# Questions on a minibinder for a DUF306 domain-containing protein

What stands out on this target's surface? An arginine, carried on an exposed strand and offering both a positive charge and a long side chain to lie against. A second arginine sits in a nearby loop, with a proline and leucine from a helix, strand residues and a glycine-rich turn completing the site. The target is a DUF306 domain-containing protein from Verrucomicrobiota. Structures and binding changes alike are computed here, not measured in the lab.

Target sequence: MKTLLPLLTCAALALSLTACQTTMPARQFAEPASGWQTKTGQLAYTDGRMSLIGEVLVRYSKGGDFELTFTKAGGITLLSIRQDANFAQAEGPLARGRWSGTTAEAPARLKGWFQLRDKIVNGRRMTSIRHDAGEQSFTLRF

Starting binder, the first parent sequence: DEEEEEEEEEEEILRIFLRAVESFEKNRRSMEYYLRQFERLARRTESPEIRYLLNFFIRILRQFLARAAAAAQ

Predicted starting complex, target first:
Amino acid sequence: MKTLLPLLTCAALALSLTACQTTMPARQFAEPASGWQTKTGQLAYTDGRMSLIGEVLVRYSKGGDFELTFTKAGGITLLSIRQDANFAQAEGPLARGRWSGTTAEAPARLKGWFQLRDKIVNGRRMTSIRHDAGEQSFTLRF
Amino acid sequence: DEEEEEEEEEEEILRIFLRAVESFEKNRRSMEYYLRQFERLARRTESPEIRYLLNFFIRILRQFLARAAAAAQ
């Protein structure tokens, strides 16, 4: 119940909206351009509580712009990510809605997902990438 | 502690959602059943955070069922 705030909290609500980046609008990201790389493949994800296999679509630029879409067979997107060097946005069931902010502020459930950016960009010629972040484990095959 | 309980509830809702997605491959009625359960829970919950999550998943399930119905004709 977050609607019972007293008079002082009207100002605090305004300040928390500017200070809390989990609810702020996403930073405007660069639009994809013809120089972006595109990769499609499969992703196996586990975090000790769930195991998911699906299709992944990745697009990125040499400037560090990054998009990732993880889709379950049958066409339901479970996670959609947009990122640059400092900022990130995620939406979908695995994000439990929509989240945006700096990558340092990301909730634990999203940190491993956001770390895939560097693994994929730095491994652009690799057909297989493995990444572990705490309990999260990712296996990508392109 | 209340925050930890909400995190566990949100995770359980996600697991049920993923089960609903998996069951659709076998039986559309199963996904419609889960959708009705989420709608019931969303009307009854007093937590704005849980209601937001349920409504988000309800929207996804409705969109998917509508797309599947169009494809099946």

The two arginines are Arg96 and Arg49 of the target. The binder meets them with helix 1, whose early part is rich in glutamate, while helix 3 lies alongside and adds mostly apolar side chains.

## L14R/F64L

Identify the impact of L14R/F64L on the predicted binding strength of this binder. In the parent sequence, Leu14 on helix 1 rests against the target's Pro93 and Leu94, and Phe64 on helix 3 covers Gly74 and Ile76.

Result: Predicted binding strength decreases by a large margin, and the parent sequence stays. The mutant's placement is too uncertain to read new contacts. Arg14 probably suits this spot poorly, since it puts a charge where an apolar side chain met apolar residues. The share due to Leu64 is unknown.

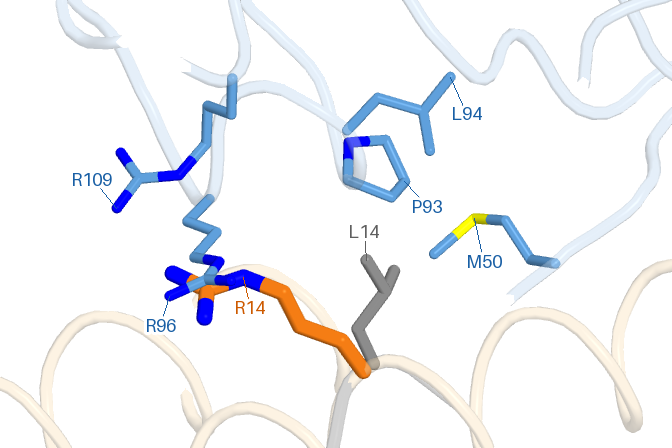
Close-up of L14R laid onto the earlier design's pose, with the old side chain in gray, the new one in orange and target residues Met50, Pro93, Leu94, Arg96 and Arg109 in blue. Only one of the repeated predictions is pictured each time, with dashes for its possible hydrogen bonds; some don't hold up in repeat predictions, and the text doesn't count them.

## L18V/L53E

How is the predicted favourability of binding affected by L18V/L53E? Leu18, on helix 1, packs between the target's Leu52 and Leu78. Leu53, on helix 3, lies along Arg96.

Result: It goes down, plainly, so the parent sequence is kept. No reliable pose shows what the new residues touch. Valine is smaller than leucine and may fill the apolar pocket less well; the two mutations cannot be separated.

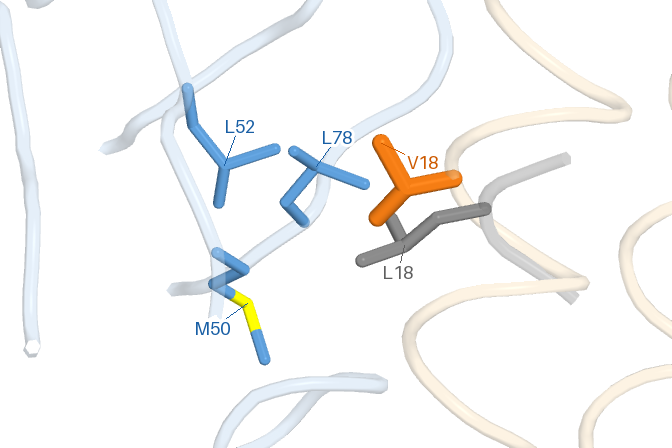
Close-up of L18V with target residues Met50, Leu52 and Leu78.

## E10Q/E11Q

Does E10Q/E11Q push the predicted affinity of the binder up or down? Both glutamates are on helix 1. Glu10 forms a salt bridge with the target's Arg96 and Glu11 one with Arg49, each also packing against its arginine.

Result: Up, by a large margin, and this mutant becomes the parent sequence. Gln10 still packs on Arg96 and hydrogen-bonds to it; Gln11 packs on Arg49 and hydrogen-bonds to Arg96. Leu14 also gains contact with Met50. A likely reason is that glutamine keeps polar contact with the arginines while easing the repulsion among many neighbouring glutamates.

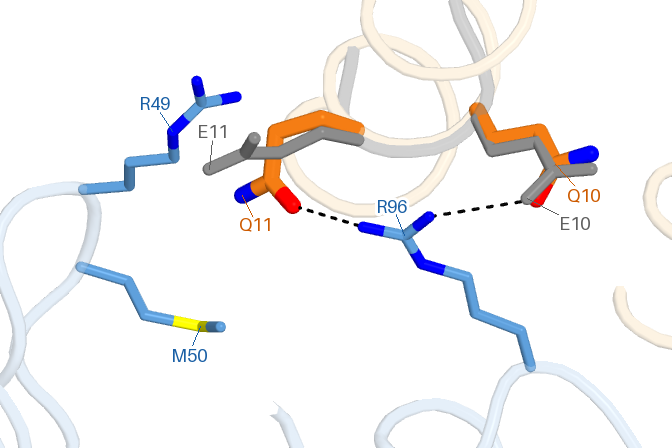
Close-up of E10Q and E11Q with target residues Arg49, Met50 and Arg96.

## Q10N/F64Y

Would you expect Q10N/F64Y to help this binder engage the target? Gln10 now hydrogen-bonds to and packs on Arg96, while Phe64 covers Gly74 and Ile76.

Result: No, it is predicted to hinder engagement severely, and the parent sequence stays. The new contacts cannot be read with confidence. Asparagine is shorter than glutamine and may reach Arg96 less well, while tyrosine brings a polar hydroxyl to an apolar contact. Either could matter.

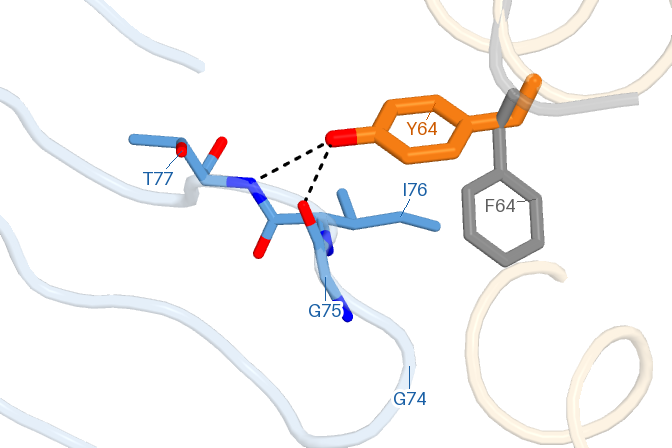
Close-up of F64Y with target residues Gly74, Gly75, Ile76 and Thr77.

## V21T/F64L

True or false: with V21T/F64L, the binder is no longer predicted to bind the target as well as the parent sequence. Val21, on helix 1, packs on the target's Lys72 and Ile76; Phe64 shares Ile76 and also touches Gly74.

Result: True, it is predicted to bind less well, and the parent sequence is retained. Thr21 gains hydrogen bonds to Lys72 through both side chain and backbone and still touches Ile76. Leu18 also reaches Lys72. Leu64, however, keeps Ile76 but loses Gly74. The smaller apolar surface may outweigh the added polar contacts, though the pair hides which mutation costs more.

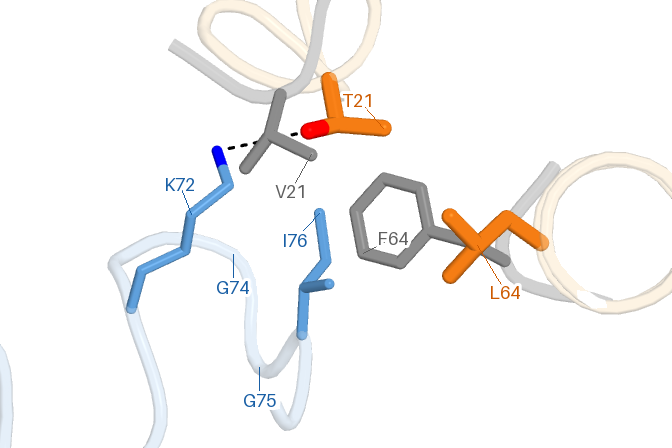
Close-up of V21T and F64L with target residues Lys72, Gly74, Gly75 and Ile76.

## E7V

Identify the impact of E7V on predicted binding strength. Glu7, near the start of helix 1, forms a salt bridge with the target's Arg96.

Result: Predicted binding strength decreases sharply, so the parent sequence is unchanged. The mutant has no dependable pose, but valine has no charge to offer an arginine, and losing that pairing is the probable cause.

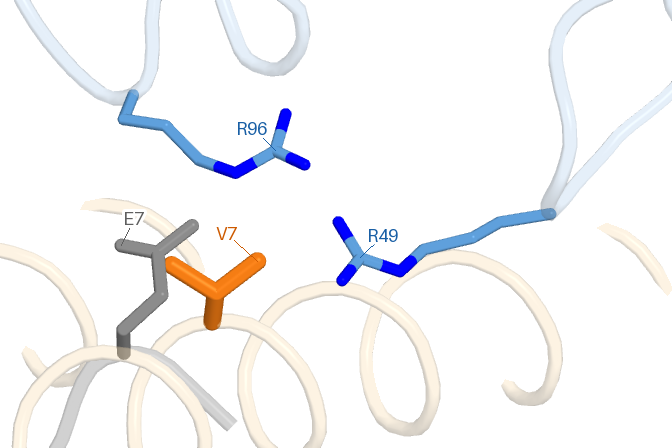
Close-up of E7V with target residues Arg49 and Arg96.

## L14A/F56L

How does L14A/F56L affect the predicted favourability of binding? Leu14 touches Met50, Pro93 and Leu94. Phe56, on helix 3, packs on Gly92, Pro93 and Gly97.

Result: It goes down, by a large margin, and the parent sequence stays. The mutant's contacts are unclear. Both mutations trim apolar bulk, which probably leaves the area around Pro93 less well covered, but their effects remain entangled.

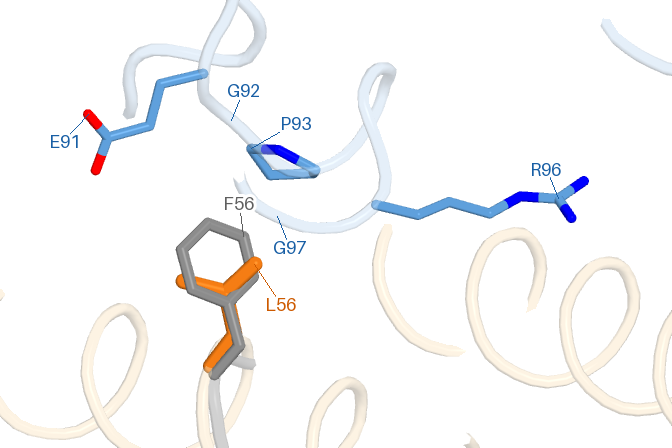
Close-up of F56L laid onto the earlier design's pose, with target residues Glu91, Gly92, Pro93, Arg96 and Gly97.

## E8W

Is the predicted affinity of the binder pushed up or down by E8W? Glu8, on helix 1, forms a salt bridge with the target's Arg49.

Result: Neither direction, it seems, and the parent sequence is kept. The binder's pose shifts, and Trp8 makes no lasting contact with the target. This salt bridge therefore looks dispensable in the model, perhaps because other residues still engage Arg49.

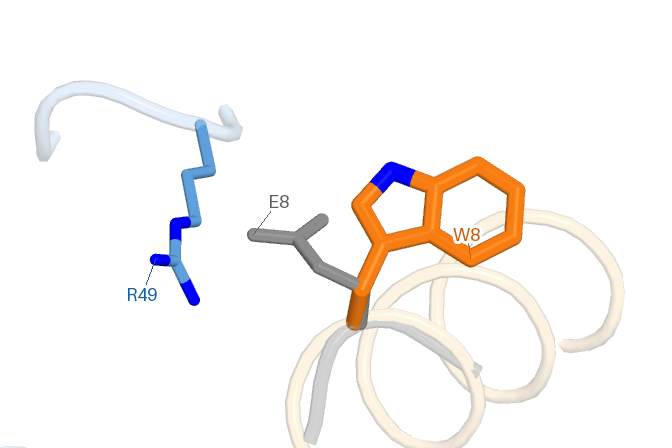
Close-up of E8W with target residue Arg49.

## E8K

Would you expect E8K to help this binder engage the target? The same glutamate and the same salt bridge with Arg49 are at stake.

Result: No, the prediction is plainly poorer engagement, and the parent sequence stays. The pose shifts again, Lys8 is only marginally in contact with Arg49, and Gln11 loses its hydrogen bond to Arg96. Lysine likely fares worse than tryptophan because it sets a positive charge near a positive arginine.

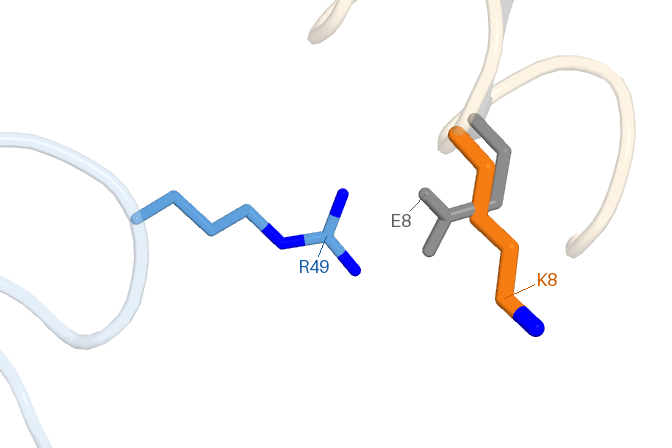
Close-up of E8K, with the old binder laid onto the new pose, and target residue Arg49.

## E7D/P48A

True or false: with E7D/P48A, the binder is no longer predicted to bind as well as the parent sequence. Glu7 pairs with Arg96, while Pro48, on helix 3, has no steady contact with the target.

Result: False; it is predicted to bind better, and it becomes the parent sequence. Asp7 forms salt bridges with both Arg49 and Arg96, and Ala48 still makes no steady contact. The extra pairing may explain the gain, but a contribution from Ala48 to the binder's own helix cannot be excluded.

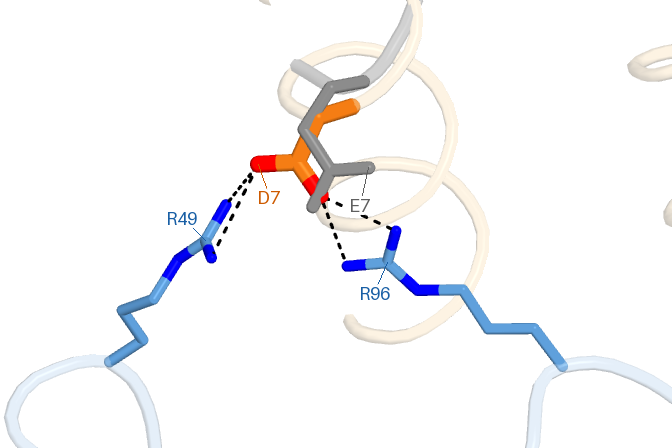
Close-up of E7D with target residues Arg49 and Arg96.

## E25W

Identify the impact of E25W on predicted binding strength. Glu25, further along helix 1, only grazes the target's Ala73.

Result: Predicted binding strength increases plainly, and this mutant becomes the parent sequence. Trp25 packs on Ala73 and Gly74 and hydrogen-bonds to the backbone of Ala73. Glu22 also gains a salt bridge with Lys72. The large aromatic side chain probably covers a part of the loop that glutamate leaves open.

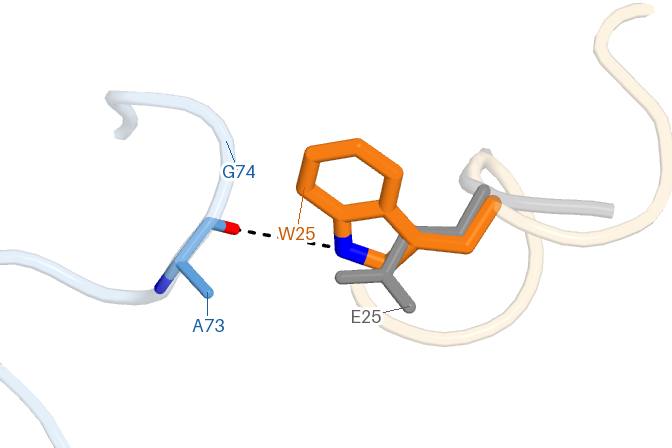
Close-up of E25W with target residues Ala73 and Gly74.

## L18I/F56Y

How is the predicted favourability of binding affected by L18I/F56Y? Leu18 packs on Leu52 and Leu78; Phe56 packs on Gly92, Pro93 and Gly97.

Result: It is essentially unaffected, so the parent sequence stays. Ile18 keeps both leucine contacts. Tyr56 gains a hydrogen bond to the backbone of Gly92 but loses contact with Pro93, and that gain and loss may roughly cancel.

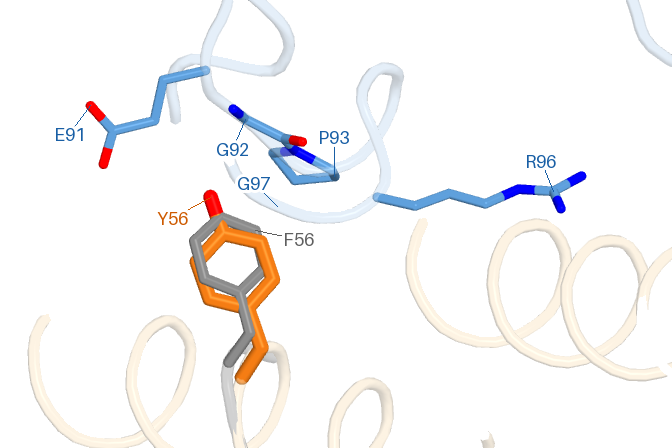
Close-up of F56Y with target residues Glu91, Gly92, Pro93, Arg96 and Gly97.

## E22Q

Which way does E22Q push the predicted affinity, up or down? Glu22, on helix 1, forms a salt bridge with the target's Lys72.

Result: Down, by a large margin, and the parent sequence is kept. The mutant's pose is not trustworthy. Glutamine is close to glutamate in size but uncharged, so the lost attraction to Lys72 is the probable reason.

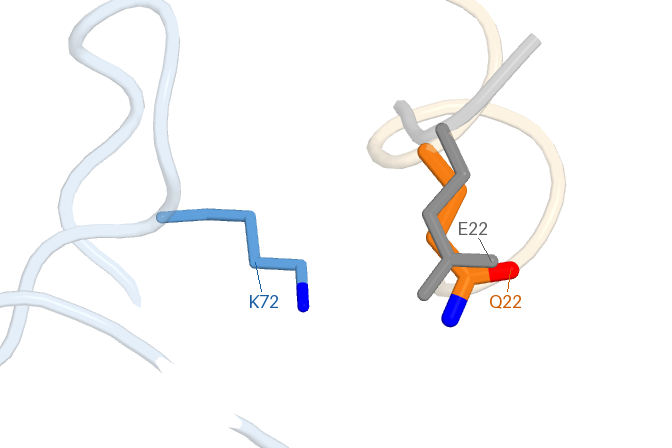
Close-up of E22Q laid onto the earlier design's pose, with target residue Lys72.

## Q11D

Would you expect Q11D to help this binder engage the target? Gln11 hydrogen-bonds to Arg49 and Arg96 and packs on Arg49.

Result: No, it is predicted to weaken engagement plainly, and the parent sequence stays. Asp11 forms salt bridges with both arginines, yet Asp7 loses its own with Arg49, and the binder's Arg15 comes close to that same positive residue. A new acid here seems to compete with Asp7 more than it adds.

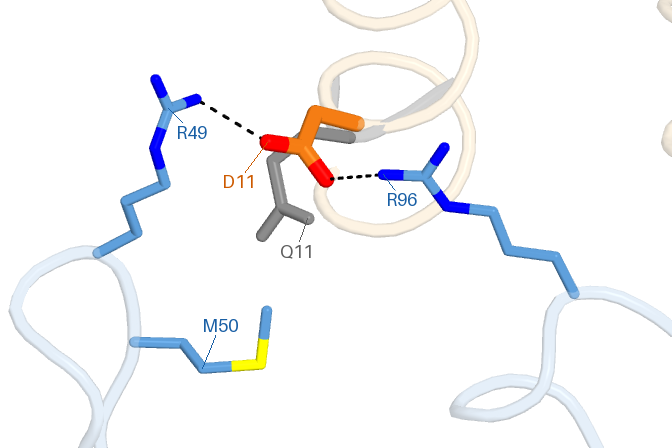
Close-up of Q11D with target residues Arg49, Met50 and Arg96.

## L18I/E22Q

True or false: with L18I/E22Q, the binder is no longer predicted to bind as well as the parent sequence. Leu18 sits against Leu52 and Leu78, and Glu22 pairs with Lys72.

Result: True, it is predicted to bind far less well, and the parent sequence remains. No contacts can be assigned reliably. E22Q alone gives a similarly large drop, so the lost charge is the likelier cause; L18I appears in an earlier mutant without a net penalty.

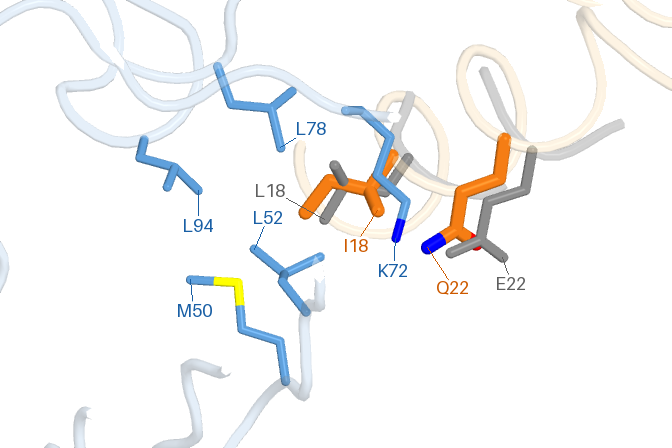
Close-up of L18I and E22Q laid onto the earlier design's pose, with target residues Met50, Leu52, Lys72, Leu78 and Leu94.

## W25E/F64H

Identify the impact of W25E/F64H on predicted binding strength. Trp25 packs on Ala73 and Gly74 and hydrogen-bonds to the Ala73 backbone; Phe64 packs on Gly74 and Ile76.

Result: Predicted binding strength decreases by a large margin, and the parent sequence stays. Glu25 again only skims Ala73, His64 keeps Ile76 but not Gly74, and Glu22 loses its salt bridge with Lys72. Less aromatic and apolar cover over the turn is a likely reason, with the two contributions unresolved.

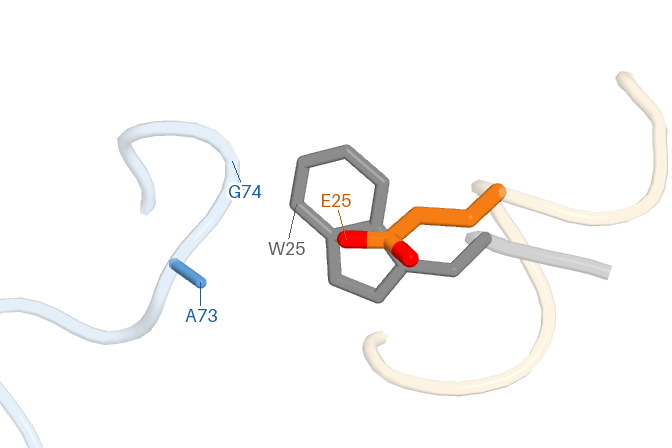
Close-up of W25E with target residues Ala73 and Gly74.

## R15Q/F64H

How does R15Q/F64H affect the predicted favourability of binding? Arg15, on helix 1, makes only slight contact with the target's Arg49, and Phe64 still covers Gly74 and Ile76.

Result: It goes down, again by a large margin, and the parent sequence is unchanged. Gln15 hydrogen-bonds to the backbone of Arg49, but Gln11 loses its hydrogen bond to that arginine, and His64 keeps only Ile76. The more polar histidine may suit this apolar contact poorly, though R15Q could share the blame.

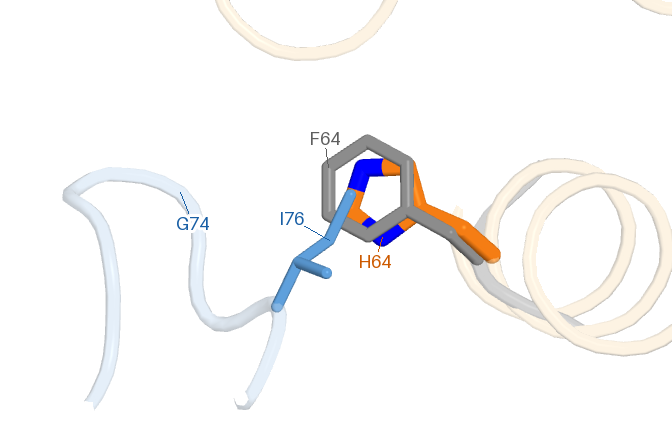
Close-up of F64H with target residues Gly74 and Ile76.

## The overall best

Which design leads at the end? The parent sequence set by E25W, which carries E7D/E10Q/E11Q/E25W/P48A relative to the start. It is predicted to bind far better than the starting binder, with a confidently modelled interface.

Final sequence: DEEEEEDEEQQEILRIFLRAVESFWKNRRSMEYYLRQFERLARRTESAEIRYLLNFFIRILRQFLARAAAAAQ

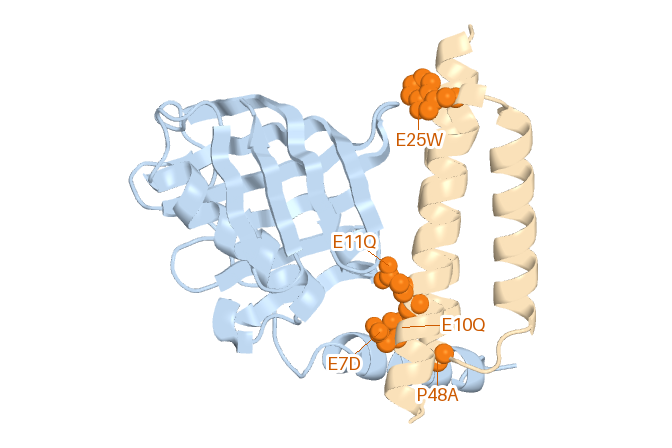
The whole final complex, with the target in pale blue, the binder in pale orange and the side chains that differ from the start as orange spheres.

## What does this target want from a binder?

For Arg49 and Arg96, the predictions favor a measured mix of acid and amide: a short acid at position 7, where valine fares badly, and glutamines at 10 and 11, where aspartate at 11 is a step back. More negative charge is not automatically better. Position 8 tolerates losing its acid but not gaining a positive charge.

For Lys72, they favor a true negative charge at position 22; glutamine is not enough. Beside it, tryptophan at 25 covers Ala73 and Gly74 well.

For the apolar patch, they favor keeping leucine at 14 near Met50, Pro93 and Leu94, and leucine or probably isoleucine at 18 between Leu52 and Leu78. On helix 3, an aromatic residue at 56 looks suitable, with tyrosine apparently tolerated. Phenylalanine at 64 is best left alone: leucine, tyrosine and histidine all appear in weaker mutants, though always beside a second mutation, so its own weight remains uncertain.

What is best avoided is positive charge near the arginines, lost charge opposite Lys72, and trimmed bulk over the apolar patch.